Target, a virulence protein from Bacteroidales: MKRETIIMDEYGKVTVPSDTANLWMSEAELLELFGVIAPTLRTTVKAVYKSGVLQSCEVERCIKQPNGYGVDVYALPMVVALAFRIGTPNAERVRNALLERLCLRKEKQLLWTFIRGSAYEC

Starting minibinder: SSPKLKLEIYRRFMDIAGGYGLSEEEGKEIVKEFLAAKTPKERQKVLKKLKRILEKKGMIVKPPFMEVLEVGLKAIANS

Folding the sequences together gives this model.
């Protein structure tokens, strides 16, 4: 199954995929993204569920990796809940990238549409 | 469950919303209203108010963006 992930490059730039409905991230990917160790991530996930913000049946699934082992993956709402609870500099970058990707100023949107239309006509 | 965590999540929410033009007073009012809302319908009214405020400030607010803000507000309420 193909899935989208949030990636932080070596310069700290966070890329959020356009298809967030198909975003699923493993524990290992979240450790790297947020810059935390496994016990911290696991404790935070448990705290999200305990708080009642999200339920595991809504945001967690198990997928089979190419090596044949199953891995648990988390949907966008869990990634966002973690981003609000984790205080690392990585988490701040993730929060900013999510919002920048998902919200556009009207002026920038209109300019983008104009530029695209001009290029297409060429 | 920690008052310190609740304050930290509140600040993170306010830092993000402020980057998109929400004033500190508007943000405080939205959070206060969301926490006071007793039903899902009342909470949806608060989210619609927040969306309207952002749109008045010149933002195009996509549904996934509102989901991010809603998760943030719920995290404040439930921490």

All structures and binding changes described here were predicted computationally rather than measured in the lab.

## Variant 1: Glu67Met

Introduced into the binder, Glu67Met gave a greatly improved predicted affinity. In helix 4, Glu67 had made no steady contact with the target, whereas Met67 lay against target Leu76, Pro77 and Val80. A flexible, nonpolar side chain presumably suited this hydrophobic patch better than a carboxylate. Although binder Ile16 lost its contact with target Leu99, and binder Tyr20 its hydrogen bond to the target Glu100 backbone, this variant became the parent sequence.

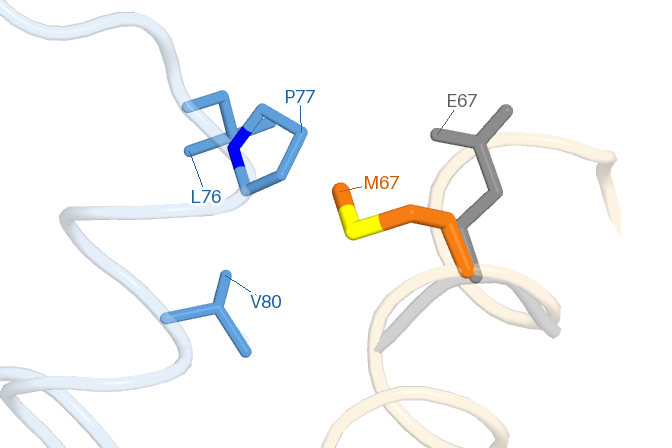
Glu67Met beside target Leu76, Pro77 and Val80, with the old side chain gray, the new one orange and target residues blue. The close-ups each come from a single predicted structure, whose polar contacts are dashed; the text follows the consensus of the predictions, so the two can differ.

## Variant 2: Ile60Leu/Pro64Arg

After Ile60Leu/Pro64Arg, the binder was predicted to bind about as before. In the binder's loop, Ile60 had formed a backbone hydrogen bond with target Leu104 and rested on Lys106, while Leu60 only grazed Leu104. Binder position 64 left target Leu102 for Thr20 and Ala21, hydrogen bonding to the threonine. The gains may have offset the losses. Neither substitution was kept.

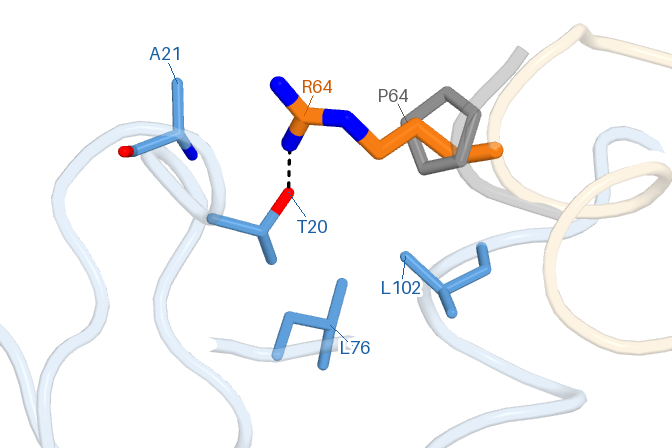
Pro64Arg with target Thr20, Ala21, Leu76 and Leu102.

## Variant 3: Arg12Asn

Modelling Arg12Asn suggested much poorer binding to the target. From binder helix 1, Arg12 had hydrogen bonded to the backbone of target Phe84 and Arg85 and packed against Phe84 and Arg95. Asn12 kept the Phe84 bond and added one to Arg95, but lost the Arg85 bond and the Phe84 packing. Arginine's reach apparently outweighed the cost of sitting near another positive charge, and it was retained.

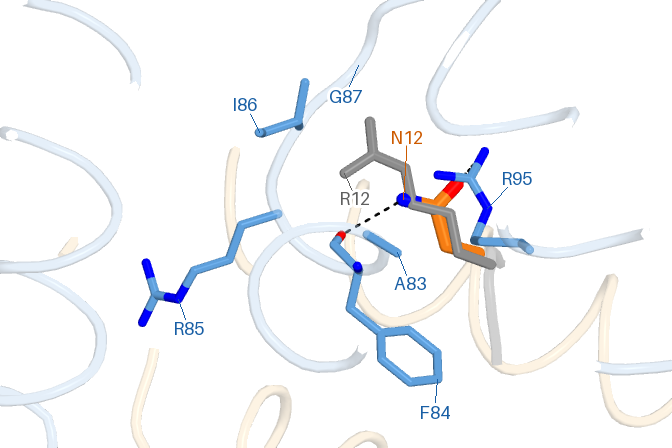
Arg12Asn with target Phe84, Arg85, Arg95 and their neighbours.

## Variant 4: Met59Ile

For Met59Ile, computed binding held steady against the parent sequence. Binder Met59 had touched target Cys103, whereas the branched isoleucine found no lasting contact. Elsewhere, binder Ile16 regained target Leu99. Either these changes balanced or the Cys103 contact contributed little. The parent sequence kept its methionine.

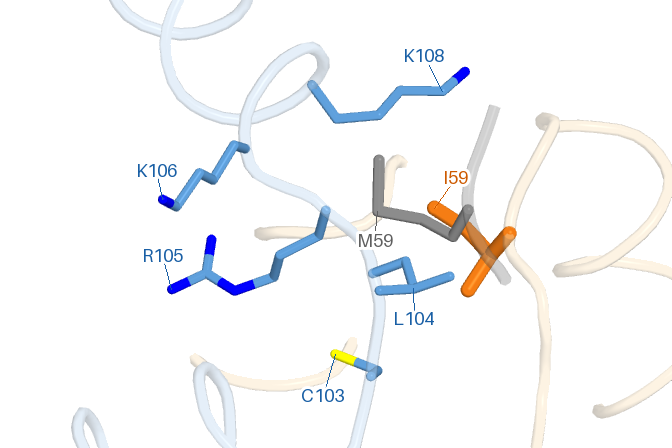
Met59Ile beside target Cys103, Leu104, Arg105 and Lys106.

## Variant 5: Gly58Pro

With Gly58Pro in place, the binder fell far short of the parent sequence in the predictions and could not be placed reliably on the target. Binder Gly58 had shared a backbone hydrogen bond with target Lys106. Proline lacks an amide hydrogen and restricts backbone angles, so it may have disrupted the loop shape behind that pairing. It was dropped.

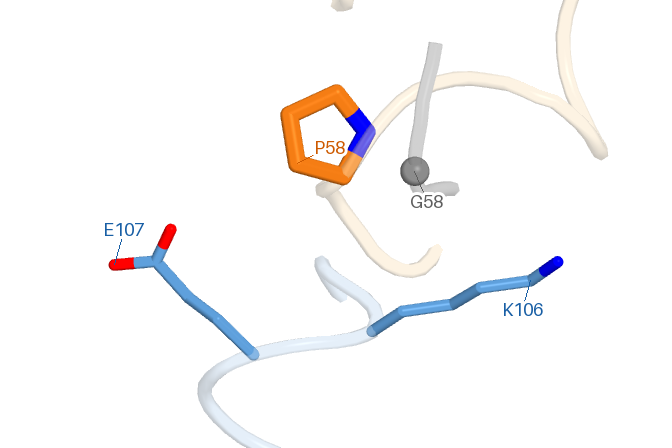
Gly58Pro laid onto the parent's pose, near target Lys106 and Glu107.

## Variant 6: Phe13Pro/Val68Gly

Phe13Pro/Val68Gly was expected to leave the binder holding the target far less tightly, and was not kept. Binder Phe13 had only brushed target Phe84, while binder Val68 had sat against target Val80 and Phe84. No dependable bound arrangement emerged. Proline and glycine both tend to destabilize helices, and glycine also removed a hydrophobic side chain, so either could have been responsible.

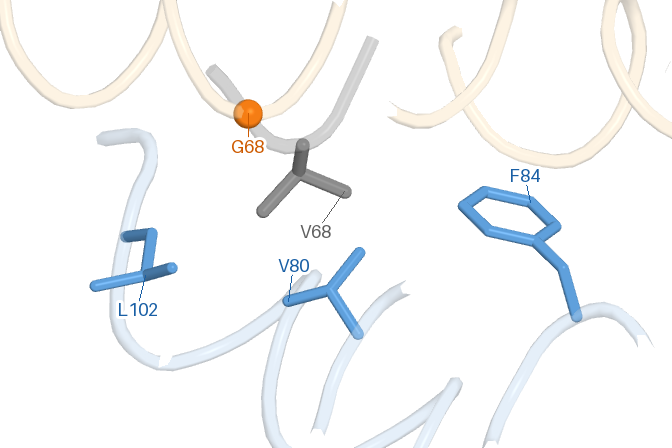
Val68Gly laid onto the parent's pose, with target Val80, Phe84 and Leu102.

## Variant 7: Met67Tyr/Val68Leu

Introduced together, Met67Tyr/Val68Leu severely compromised the predicted affinity. The binder's Met67 and Val68 had covered target Leu76, Pro77, Val80 and Phe84, but the variant's position on the target was uncertain. Both replacements were bulkier, which suggested that the patch had limited room at one or both sites. The pair was discarded.

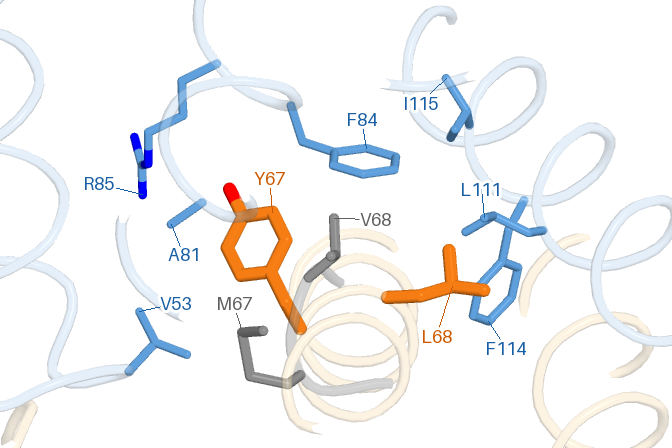
Met67Tyr/Val68Leu with target residues including Val53, Ala81, Phe84 and Arg85.

## Variant 8: Arg12Glu

After Arg12Glu, the binder was predicted to bind much more loosely, with no trustworthy pose. A negative charge might have seemed a natural partner for nearby target Arg95. Glutamate, however, cannot donate hydrogen bonds to the target backbone at Phe84 and Arg85, and its shorter chain probably packed less well against Phe84. Binder Arg12 stayed.

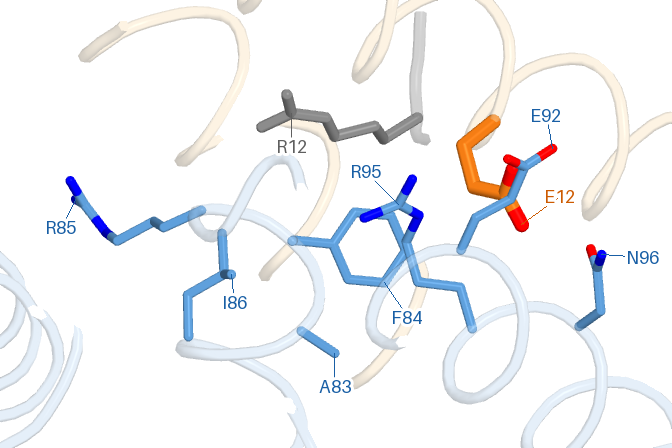
Arg12Glu with target residues including Phe84, Arg85, Glu92 and Arg95.

## Variant 9: Gly19Tyr/Phe65Leu

Modelling Gly19Tyr/Phe65Leu suggested better binding. Binder Gly19 had offered only a backbone hydrogen bond to target Arg105, whereas tyrosine spread across target Leu99, Glu100 and Cys103. Binder Phe65 had contacted target Leu99, Leu102 and Cys103, but leucine scarcely reached Leu102. The new ring may have taken over surface vacated by the old one, though neither substitution was tested alone.

Target Arg85 also gained a contact with binder Leu5 and lost its bond to binder Arg12, and the binder's Lys57 backbone bonded to target Arg105. Both substitutions entered the parent sequence.

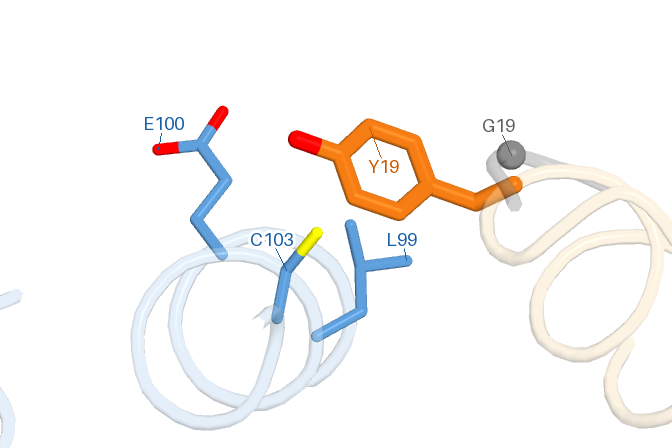
Gly19Tyr beside target Leu99, Glu100 and Cys103.

## Variant 10: Phe13Glu/Ser79Gln

For Phe13Glu/Ser79Gln, computed binding deteriorated sharply, and the complex could not be modelled with confidence. Binder Phe13 and Ser79 had made only glancing contact with target Phe84 and Arg85, respectively, so the contacts did not explain the result. Replacing the phenylalanine may have disturbed the binder's own fold. Neither change was retained.

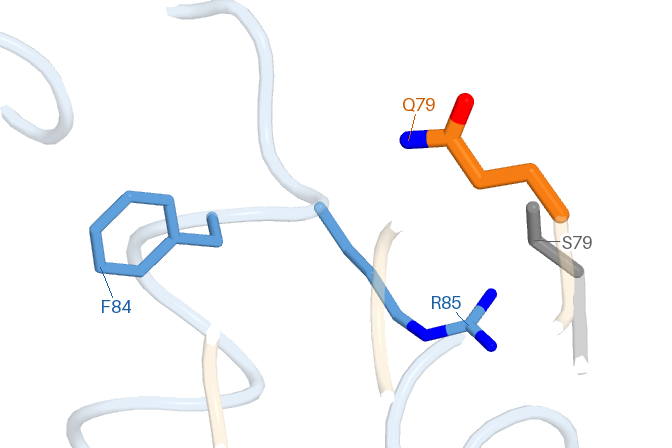
Ser79Gln with target Phe84 and Arg85.

## Variant 11: Ile60Lys

With Ile60Lys in place, the binder was predicted to underperform the parent sequence, which stayed unchanged. Binder Ile60 had paired with the backbone of target Leu104 and lain along Leu104, Arg105 and Lys106, but lysine held no steady contact. Binder Lys57 and Gly58 lost their hydrogen bonds to the target too, and target Cys103 exchanged binder Tyr19 for Leu65. Repulsion from target Arg105 and Lys106 plausibly loosened the loop.

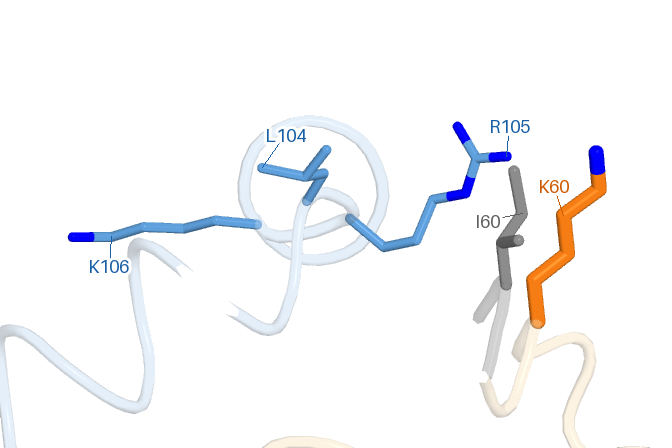
Ile60Lys with target Leu104, Arg105 and Lys106.

## Variant 12: Lys62Ser

Lys62Ser was expected to leave the binder holding the target more tightly. Binder Lys62 had leaned on target Leu104, while serine made no persistent contact. Instead, binder Met59 reached Leu104 and binder Leu65 settled against target Leu102, although binder Lys57 lost its bond to target Arg105. The benefit seemed indirect, perhaps because a small, neutral residue let its neighbours fit more closely. Ser62 joined the parent sequence.

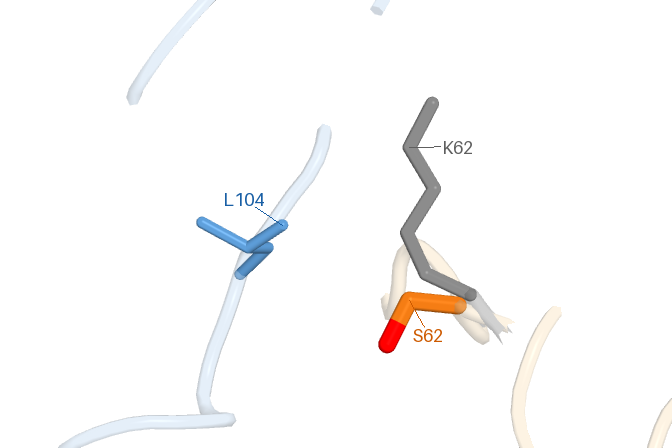
Lys62Ser near target Leu104.

## Variant 13: Tyr19Phe/Ala75Ile

Introduced into the binder, Tyr19Phe/Ala75Ile lowered the predicted affinity and was not carried forward. Without the hydroxyl, binder Phe19 kept target Leu99 and Cys103 but lost Glu100. Binder Ala75 had hardly touched target Val53, whereas isoleucine engaged Val53, Ala81, Phe84 and Arg85.

Binder Arg12 regained its bond to target Arg85, but binder Leu5 and Val71 lost their packing against target Arg85 and Phe84, respectively, and binder Asn78 its bond to target Ser51. Crowding by isoleucine or the missing hydroxyl could have explained the decline.

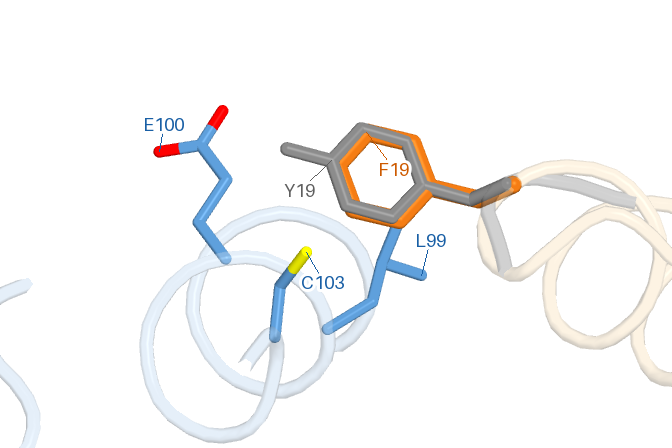
Tyr19Phe beside target Leu99, Glu100 and Cys103.

## Variant 14: Arg12Pro/Ile60Thr

After Arg12Pro/Ile60Thr, the binder was predicted to bind far more loosely and had no well-defined placement. Proline removed the side chain that bonded to target Phe84 and probably distorted binder helix 1. Threonine offered a smaller, more polar surface to target Leu104, Arg105 and Lys106. Their effects could not be separated, and both were dropped.

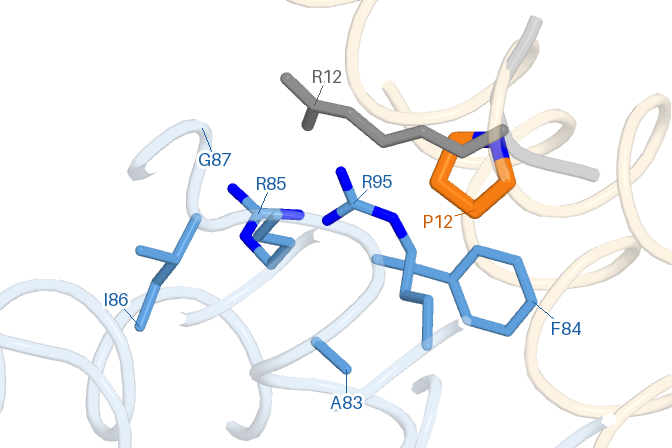
Arg12Pro laid onto the parent's pose, near target Phe84, Arg85 and Arg95.

## Variant 15: Arg12Val/Ile16Trp

Modelling Arg12Val/Ile16Trp pointed to much poorer binding. Binder Val12 still touched target Phe84 and Arg95 but could not hydrogen bond to the Phe84 backbone. Binder Trp16 added target Leu98 to isoleucine's contacts with Phe84, Arg95 and Leu99, and binder Val68 gained target Leu102.

However, binder Leu5 lost target Arg85, binder Tyr19 lost target Glu100, and binder Tyr20 no longer bonded to target Leu99. The missing arginine, the bulky indole or both may have shifted helix 1. The parent sequence was retained.

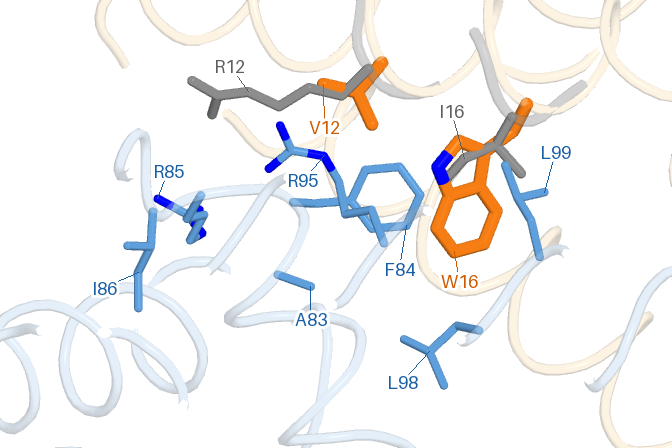
Arg12Val/Ile16Trp with target residues including Phe84, Arg95, Leu98 and Leu99.

## Variant 16: Tyr19Arg/Gly58Asp

For Tyr19Arg/Gly58Asp, computed binding deteriorated relative to the parent sequence. Binder Arg19 kept target Leu99 and hydrogen bonded to Asn96 and, through its backbone, Arg105, but gave up Glu100 and Cys103. Binder Asp58 preserved the backbone bond with target Lys106, while binder Met59 lost target Leu104. The new polar contacts apparently did not repay the lost packing, though neither substitution was isolated. Neither was kept.

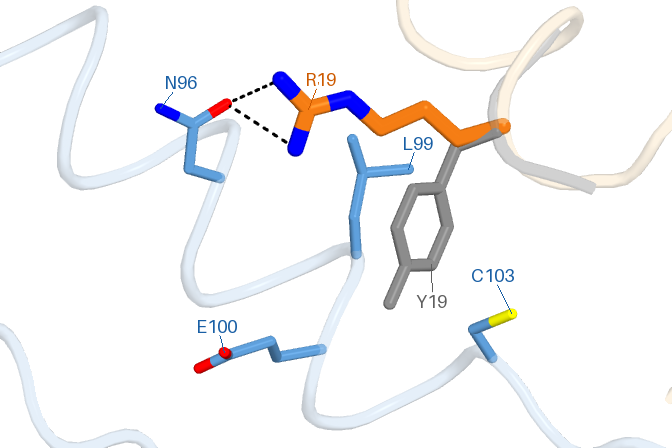
Tyr19Arg with target Asn96, Leu99, Glu100 and Cys103.

## The resulting design

The best design carried Gly19Tyr/Lys62Ser/Phe65Leu/Glu67Met. Its interface was modelled with confidence, and it was predicted to bind far better than the starting minibinder.

Final sequence: SSPKLKLEIYRRFMDIAGYYGLSEEEGKEIVKEFLAAKTPKERQKVLKKLKRILEKKGMIVSPPLMMVLEVGLKAIANS

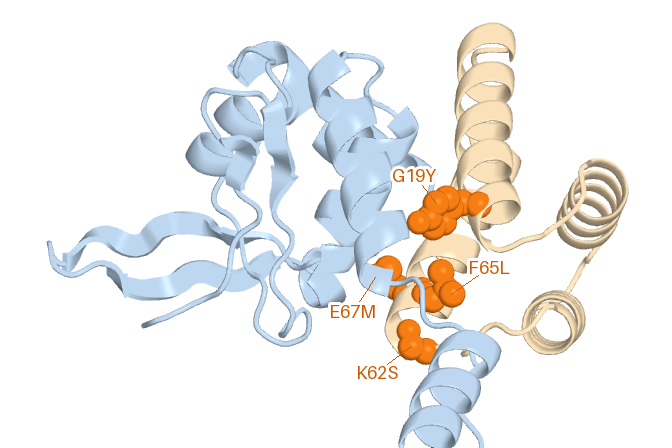
The final complex, with the target pale blue, the binder pale orange and side chains that differ from the start as orange spheres.

In binder helix 4, the predictions favored moderately sized nonpolar side chains. Met67, against target Leu76, Pro77 and Val80, gave the clearest gain, and binder Val68 and Val71 extended the coverage to target Phe84. In helix 1, they favored Arg12, which both packed against and hydrogen bonded to target Phe84, with binder Ile16, Tyr19 and Tyr20 gathered around target Leu99. In the binder's loop, they favored Gly58 and Ile60 pairing with the backbone of target Lys106 and Leu104, and a small, neutral residue at position 62.

The predictions argued against replacing binder Arg12, or putting proline at position 58 or lysine at 60. Less directly, paired substitutions cautioned against helix breakers, loss of binder Phe13 or Tyr19, and extra bulk at binder positions 16, 67, 68 and 75.